Q: The target is an LpdD-like chaperone-like domain-containing protein from Clostridia.

Target sequence: MSANNTFFIKVGQDKYTIYAVVTVSGCGINVYIGGGEKPHIGTVAISQPRLSLKGDGNISCTTSVFNLLGHKDDYIAVPVAEDLCKKTNQTVVVSAGVHIENAAQEDIEKIKMLAEELNKKIAEKLSYS

Starting minibinder: SRSISLEELLEFQKEGYEIAKENFRNGNMEFEDENEEDDSEEIMEAIKAVKQAVALVAELAKQ

Predicted complex (target, then binder):
């Protein structure tokens, strides 16, 4: 894997389009997730790997969450940060801001499902790179 | 300890922002196979959002 790679991944369509800009460096992985009708800044989550106290080789991650400007994009940012941290054993920072005007619960559930699809594609890309 | 400071978070965000910005300007980004190369508007908006997030974290770190 070359140093300082950047990937772009997009899923969904129309107002349910979300995307990630993923940057890999020697210090860790930065993931920027945007989309919906008007991208914004909602949540920053950072997950850091820690040694298992059991000595069994399992990776645990510690996650810190910052919800910015009263937005609640942690349902996107936190699962992605934790999953990628566990899979890569690297520090992962996820900045997420997905905006749908007057979002109903079903809009939120659809975005949540698309974020899971996006994360799967990110993880696949990281494993082959 | 295991907690990250705001300063450590800021350093990670700044590095990521600068790398993404440089790769975008130089055309050194990788895309998923079926994605079109005309995603530049979304990438630009994502980079702008990251810059705003860095600025907000920097303000929090000053307090």
């Amino acid at each position: 894997m070359s140093a300082n790679n950047t990937f772009f991944i997009k899923v969904g369509q129309d107002k349910y389009t979300i995307y990630a800009v993923v940057t890999v460096s020697g210090c860790g992985i930065n993931v920027y997730i945007g989309g919906g009708e008007k991208p914004h800044i909602g949540t920053v989550a950072i997950s850091q790997p820690r040694l298992s106290l059991k000595g069994d080789g399992n990776i645990s991650c510690t996650t810190s969450v910052f919800n910015l400007l009263g937005h609640k994009d942690d349902y996107i940012a936190v699962p992605v940060a934790e999953d990628l941290c566990k899979k890569t054993n690297q520090t992962v920072v996820v900045s997420a801001g997905v905006h749908i005007e007057n979002a109903a619960q079903e809009d939120i559930e659809k975005i949540k499902m698309l974020a899971e699809e996006l994360n799967k594609k990110i993880a696949e890309k990281l494993s082959y790179s | 300890s295991r907690s990250i400071s705001l300063e450590e978070l800021l350093e990670f965000q700044k590095e990521g922002y600068e790398i993404a910005k440089e790769n975008f300007r130089n055309g050194n980004m990788e895309f998923e196979d079926e994605n079109e190369e005309d995603d530049s508007e979304e990438i630009m908006e994502a980079i702008k959002a990251v810059k705003q997030a860095v600025a907000l974290v920097a303000e929090l770190a000053k307090q």

A: All structures and binding effects described here are computed predictions, not measurements.

Q: The first trial is F12R/G16E, in the binder's first helix. Phe12 rests against the target's Cys27, Thr91 and Val93 and hydrogen-bonds through its backbone to Asn30, while Gly16 grazes target Thr23 and Asn30. What happens?

A: The pair is strongly disfavored by the calculation, and no reliable bound arrangement emerges. Losing the aromatic ring or crowding the space at Gly16 could each be responsible.

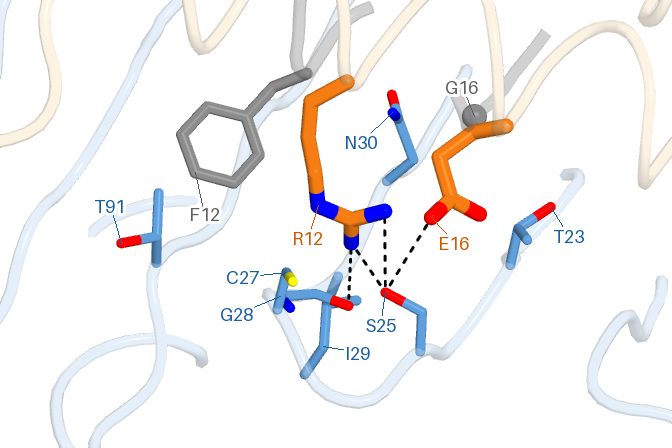
F12R/G16E near target Thr23, Cys27, Asn30 and Thr91, with old side chains gray, new ones orange and target residues blue. Dashes in these pictures mark polar contacts in a single prediction; a bond that most other predictions lack is treated as absent in the text.

Q: What about M29H/A49V? Binder Met29, in the loop between the helices, lies against target Thr6, and Ala49, in the second helix, brushes target Ile41.

A: It underperforms in silico, with an uncertain binding mode. Histidine is more polar and rigid than methionine, and valine is bulkier than alanine, so either may fit poorly.

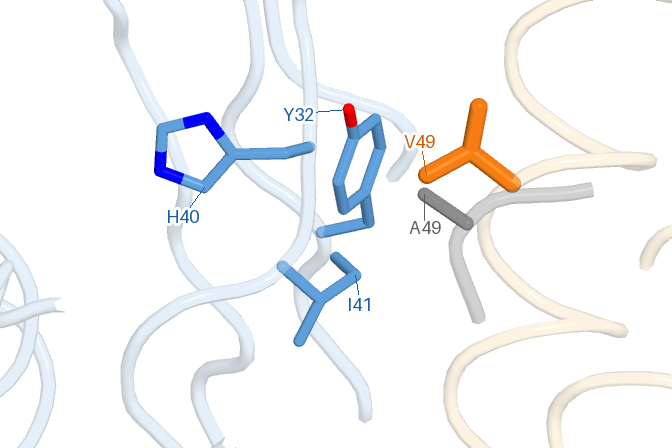
A49V with target Tyr32, His40 and Ile41.

Q: And I4V/L9K? Ile4, in the binder's opening loop, contacts target Ile46 and Gln48. Leu9, in the first helix, sits against target Val44, Ile46, Phe66 and Val93.

A: Predicted affinity decreases, and the binder cannot be placed with confidence. A charge on that hydrophobic patch is the likelier cause, though the shorter valine may contribute.

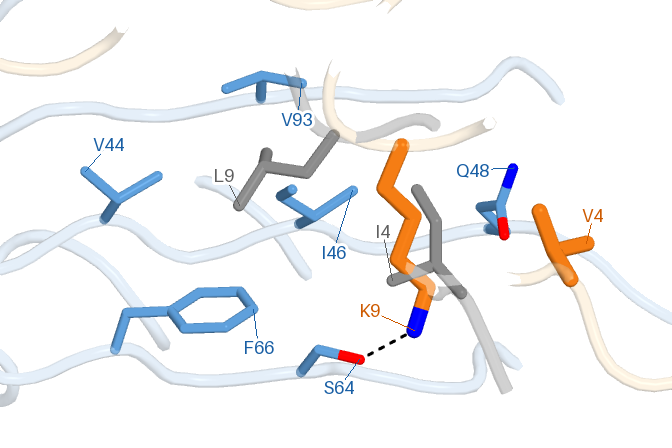
I4V/L9K with target Val44, Ile46, Gln48, Phe66 and Val93.

Q: L9F/E42Q changes the same leucine along with second-helix Glu42, which forms a salt bridge with target Lys10. How does it fare?

A: It is predicted to be damaging and gives no dependable model of the complex. Phenylalanine may be too bulky for the patch, and glutamine gives up a charge pair; their effects cannot be separated.

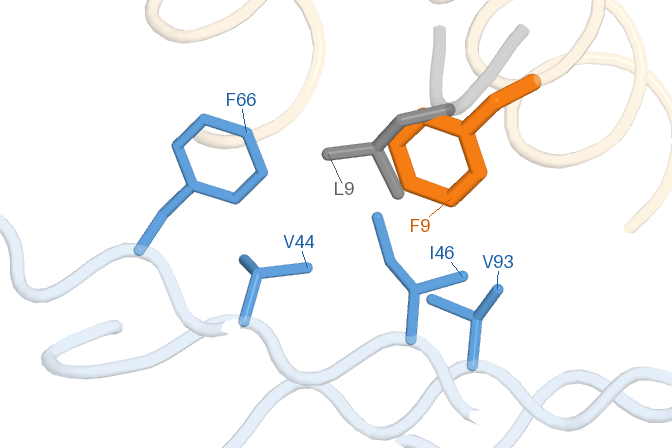
L9F with target Val44, Ile46, Phe66 and Val93.

Q: What does E30V do? Glu30, in the binder's connecting loop, makes backbone hydrogen bonds with target Thr6 and Phe8 and leans on Phe7.

A: It is predicted to be tolerated, with no real gain, so the parent sequence stays. Valine keeps those contacts, though binder Glu15 leaves target Cys27. Backbone pairing with this target strand apparently does not need the acid.

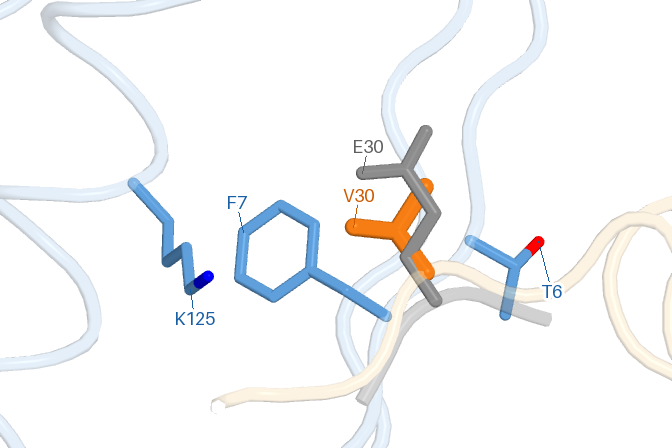
E30V with target Thr6, Phe7 and Lys125.

Q: How about Q13N/A20W, in the first helix? Gln13 lightly touches target Asn30, Val44, Val93 and Ser95, and Ala20 skims target Thr6, Val21 and Thr23.

A: The calculation disfavors it and finds no convincing placement. Tryptophan may need more room than position 20 offers, although asparagine also suits helices less well than glutamine.

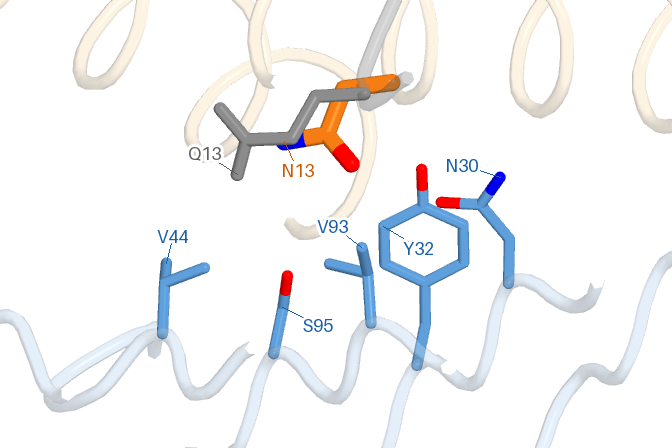
Q13N with target Asn30, Val44, Val93 and Ser95.

Q: R2V/E45A replaces binder residues in the opening loop and second helix, neither in steady contact with the target. What is the result?

A: Predicted affinity is essentially unchanged, and neither substitution is kept. Val2 just reaches target Gln48 and Thr62, Ala45 stays clear, and binder Glu15 again leaves target Cys27. Both positions seem peripheral.

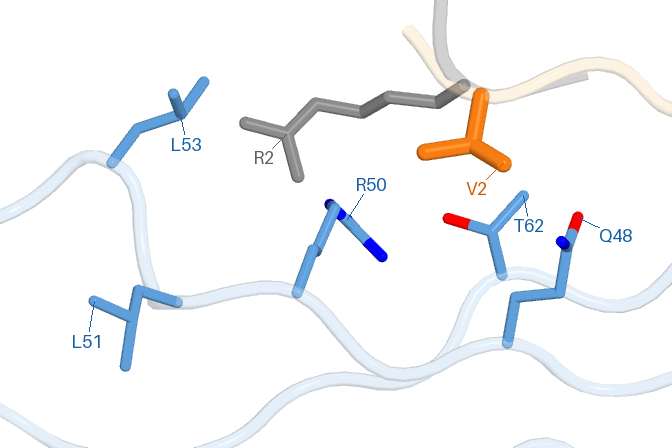
R2V with target Gln48, Leu51 and Thr62.

Q: And S3A/L9A? Ser3, in the opening loop, grazes target Gln48, and Leu9 covers the hydrophobic patch around target Val44 and Phe66.

A: This is predicted to destabilize the complex. Ala3 still grazes Gln48, but Ala9 reaches only target Ile46. Elsewhere, binder Glu32 gains target Ile9 and binder Glu15 loses target Cys27. The underfilled patch is the probable cause.

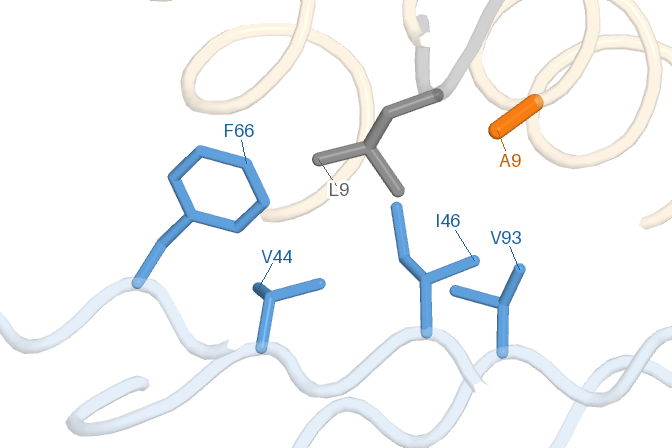
L9A with target Val44, Ile46, Phe66 and Val93.

Q: What does A20R do alone, where the binder's alanine skims target Thr6, Val21 and Thr23?

A: It underperforms the parent sequence in silico, leaving the binding mode unresolved. Together with the tryptophan trial, this suggests that the helix lies too close to the target here for a large side chain.

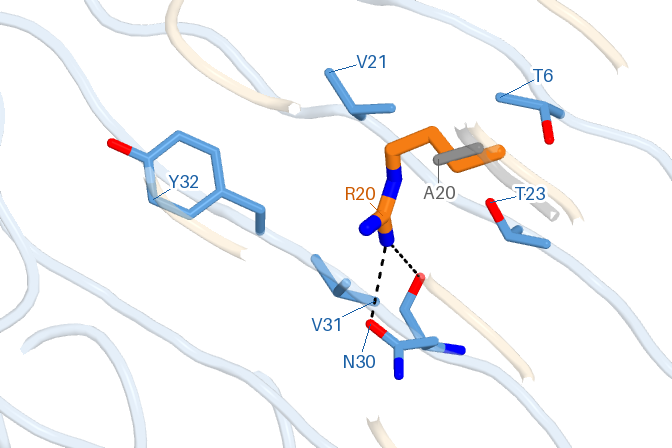
A20R with target Thr6, Val21, Thr23 and Asn30.

Q: F31Y adds a hydroxyl to a ring in the connecting loop that rests on target Phe8. How does that compare?

A: Predicted affinity increases, and this becomes the parent sequence. Tyr31 keeps the aromatic contact, and neighboring Glu32 now touches target Ile9. The hydroxyl has no evident target partner, so the contacts do not fully explain the gain.

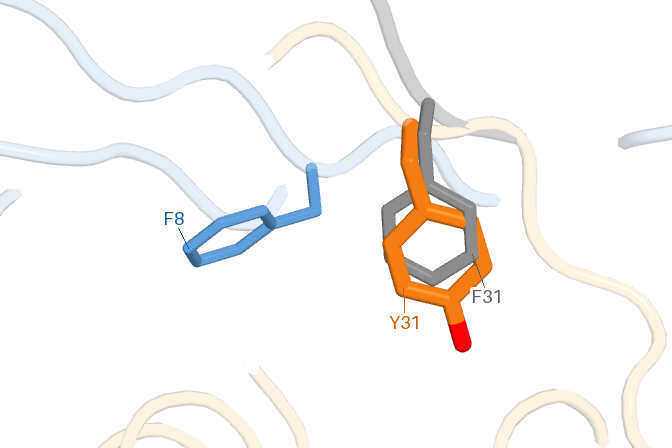
F31Y with target Phe8.

Q: What about Q13I/E30I? Gln13 makes only glancing contacts around target Val93. In this parent sequence, Glu30 pairs with the target's backbone, leans on Phe7 and forms a salt bridge with Lys125.

A: The pair is predicted to be advantageous, and both substitutions are carried forward. Ile13 settles on target Val93. Ile30 gives up the salt bridge but keeps the backbone bonds and lies against target Asn5 and Phe7. Binder Glu42 gains target Phe8 and Tyr19, retaining its charge pair with Lys10 despite looser packing there. Added nonpolar contact plausibly helps, but neither isoleucine can be credited alone.

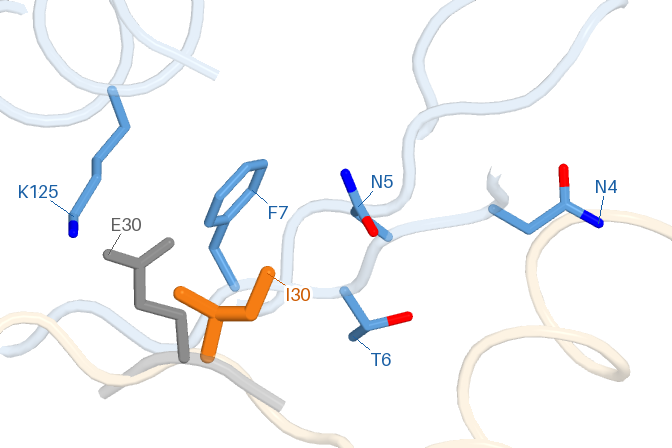
E30I with target Asn5, Thr6, Phe7 and Lys125.

Q: E42L/A46G alters the second helix, where Glu42 contacts target Phe8, Tyr19 and Lys10, and Ala46 meets target Tyr32. What follows?

A: The calculation shows no clear preference, so the parent sequence stands. Leu42 keeps the aromatic neighbors without the salt bridge, and Gly46 only brushes target Tyr19 and Tyr32. That bridge appears dispensable in this combination.

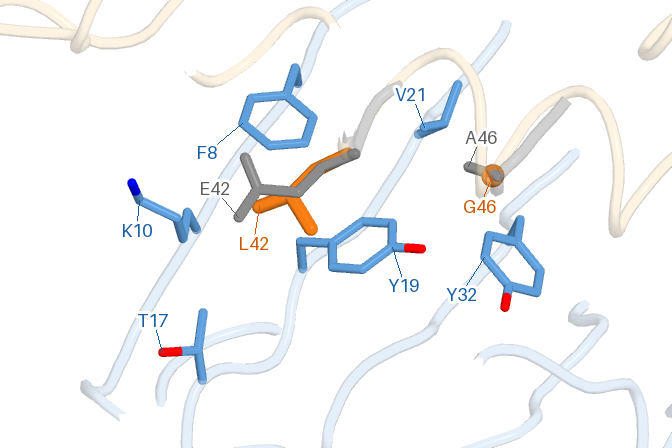
E42L/A46G with target Phe8, Lys10, Tyr19 and Tyr32.

Q: And L6I/V57M? Leu6, in the first helix, touches target Phe66, while Val57, in the second, has no lasting target contact.

A: It performs about equally in silico and is not adopted. Ile6 loses Phe66, while the longer Met57 reaches target Val44, Phe66 and Leu68. The loss and gain may cancel.

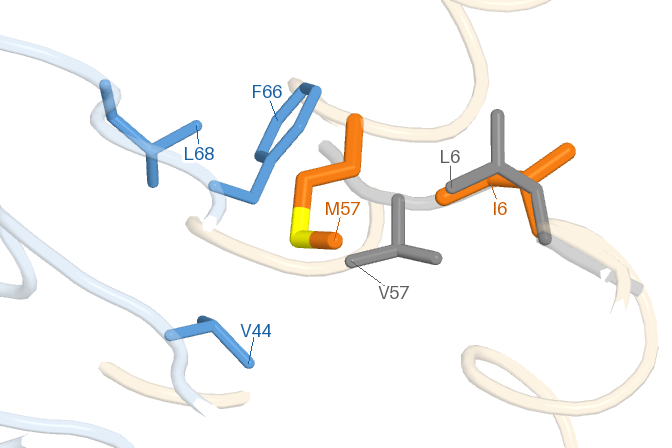
L6I/V57M with target Val44, Phe66 and Leu68.

Q: I43A shortens a second-helix side chain lying against target Phe8. What is the effect?

A: It is predicted to be neutral, leaving the parent sequence in place. Ala43 still touches Phe8. Binder Glu42 shifts its packing from target Tyr19 to Lys10, binder Ala46 gains Tyr19, and binder Ala49 loses target Ile41. Bulk at position 43 seems unnecessary.

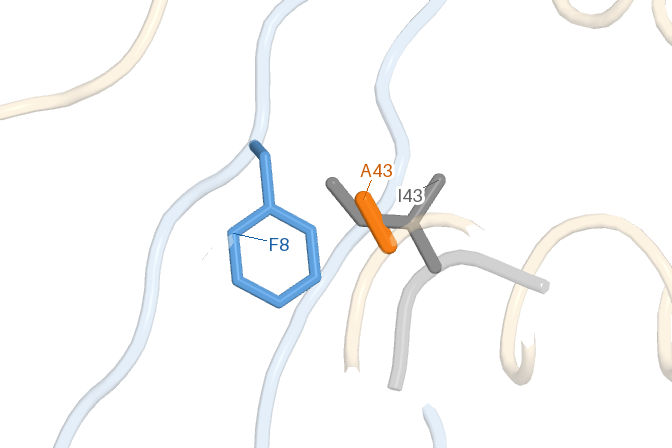
I43A with target Phe8.

Q: How does A46Q fare, replacing the second-helix alanine against target Tyr32?

A: Predicted affinity decreases sharply. Gln46 contacts target Tyr19 and Val21 instead. Although binder Ile13 gains target Val44, binder Glu42 loses target Phe8 and its Lys10 salt bridge, and binder Ala49 loses target Ile41. Since glycine is tolerated alongside E42L, the larger polar side chain probably displaces the helix.

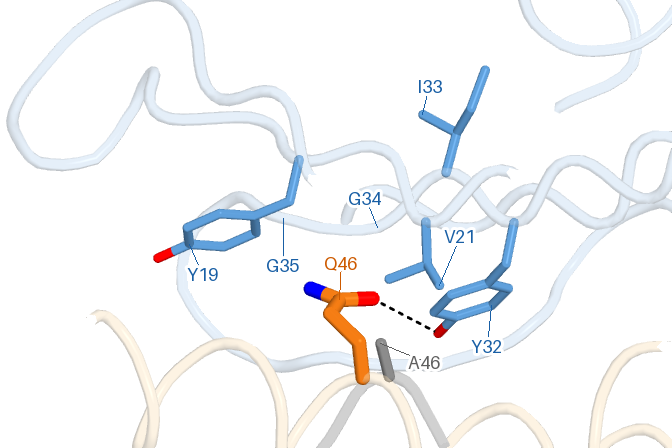
A46Q with target Tyr19, Val21 and Tyr32.

Q: What about S3L/Q52K? Ser3 grazes target Gln48, and Gln52, in the second helix, brushes target Leu69.

A: The pair outperforms the parent sequence in silico and replaces it. Leu3 still only grazes Gln48, while Lys52 lies against target Ile41, presumably through its hydrocarbon stem. Binder Ala46 gains target Val21, and binder Ala49 loses Ile41. The lysine's contact may help, but either substitution could carry the gain.

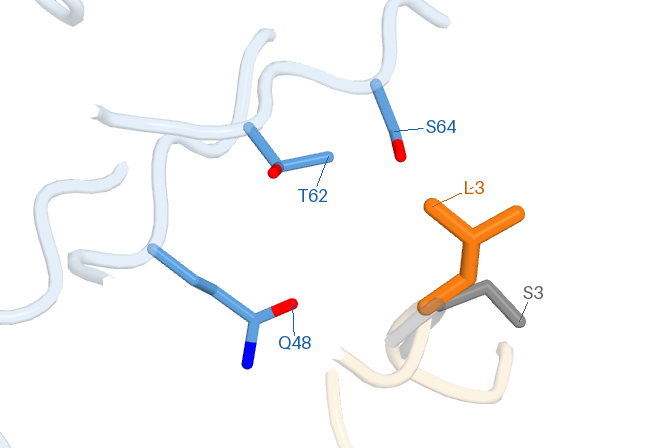
S3L with target Gln48, Thr62 and Ser64.

Q: Which design is best overall?

A: The one carrying S3L/Q13I/E30I/F31Y/Q52K. It is strongly favored by the calculation over the starting design, and its interface is modelled with confidence.

Its sequence is: SRLISLEELLEFIKEGYEIAKENFRNGNMIYEDENEEDDSEEIMEAIKAVKKAVALVAELAKQ

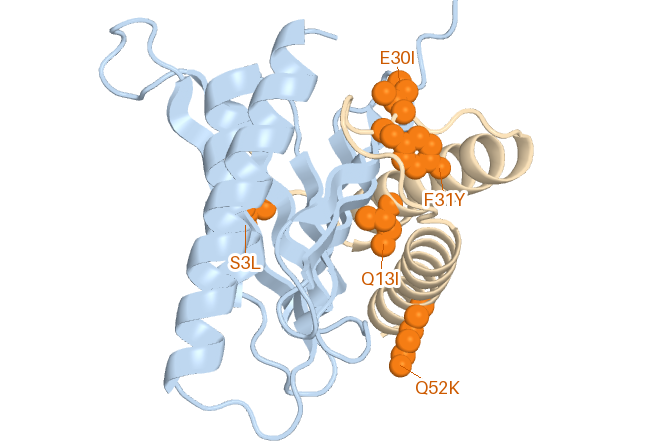
The whole final complex, with the target pale blue, the binder pale orange and side chains that differ from the start as orange spheres.

Q: What does this target want from a binder?

A: The predictions favor a hydrophobic face on the first helix: Leu9 on the target's Val44, Ile46, Phe66 and Val93, Phe12 near target Cys27 and Thr91, and Ile13 on target Val93. Designs with lysine, phenylalanine or alanine at position 9, or arginine at 12, all fare worse, though each carries a second substitution.

In the connecting loop, they favor backbone pairing from position 30 to target Thr6 and Phe8, which glutamate, valine and isoleucine all maintain, and tyrosine at 31 against Phe8. Nearby, the binder's Glu32 pairs with target Lys121, and its Glu37, Asp39 and Glu42 with target Lys10, although the Glu42 charge appears optional.

Along the second helix, the best model places the binder's Ala46, Ala49 and Val50 against target Tyr32, its Lys52 and Ala53 against target Ile41, and its Leu56 against target Leu68 and Leu69. Binder positions 2, 43 and 45 look permissive. The clearest predicted preference is for small side chains at binder positions 20 and 46, so avoid large or long polar residues where the helices lie close against the target's strands.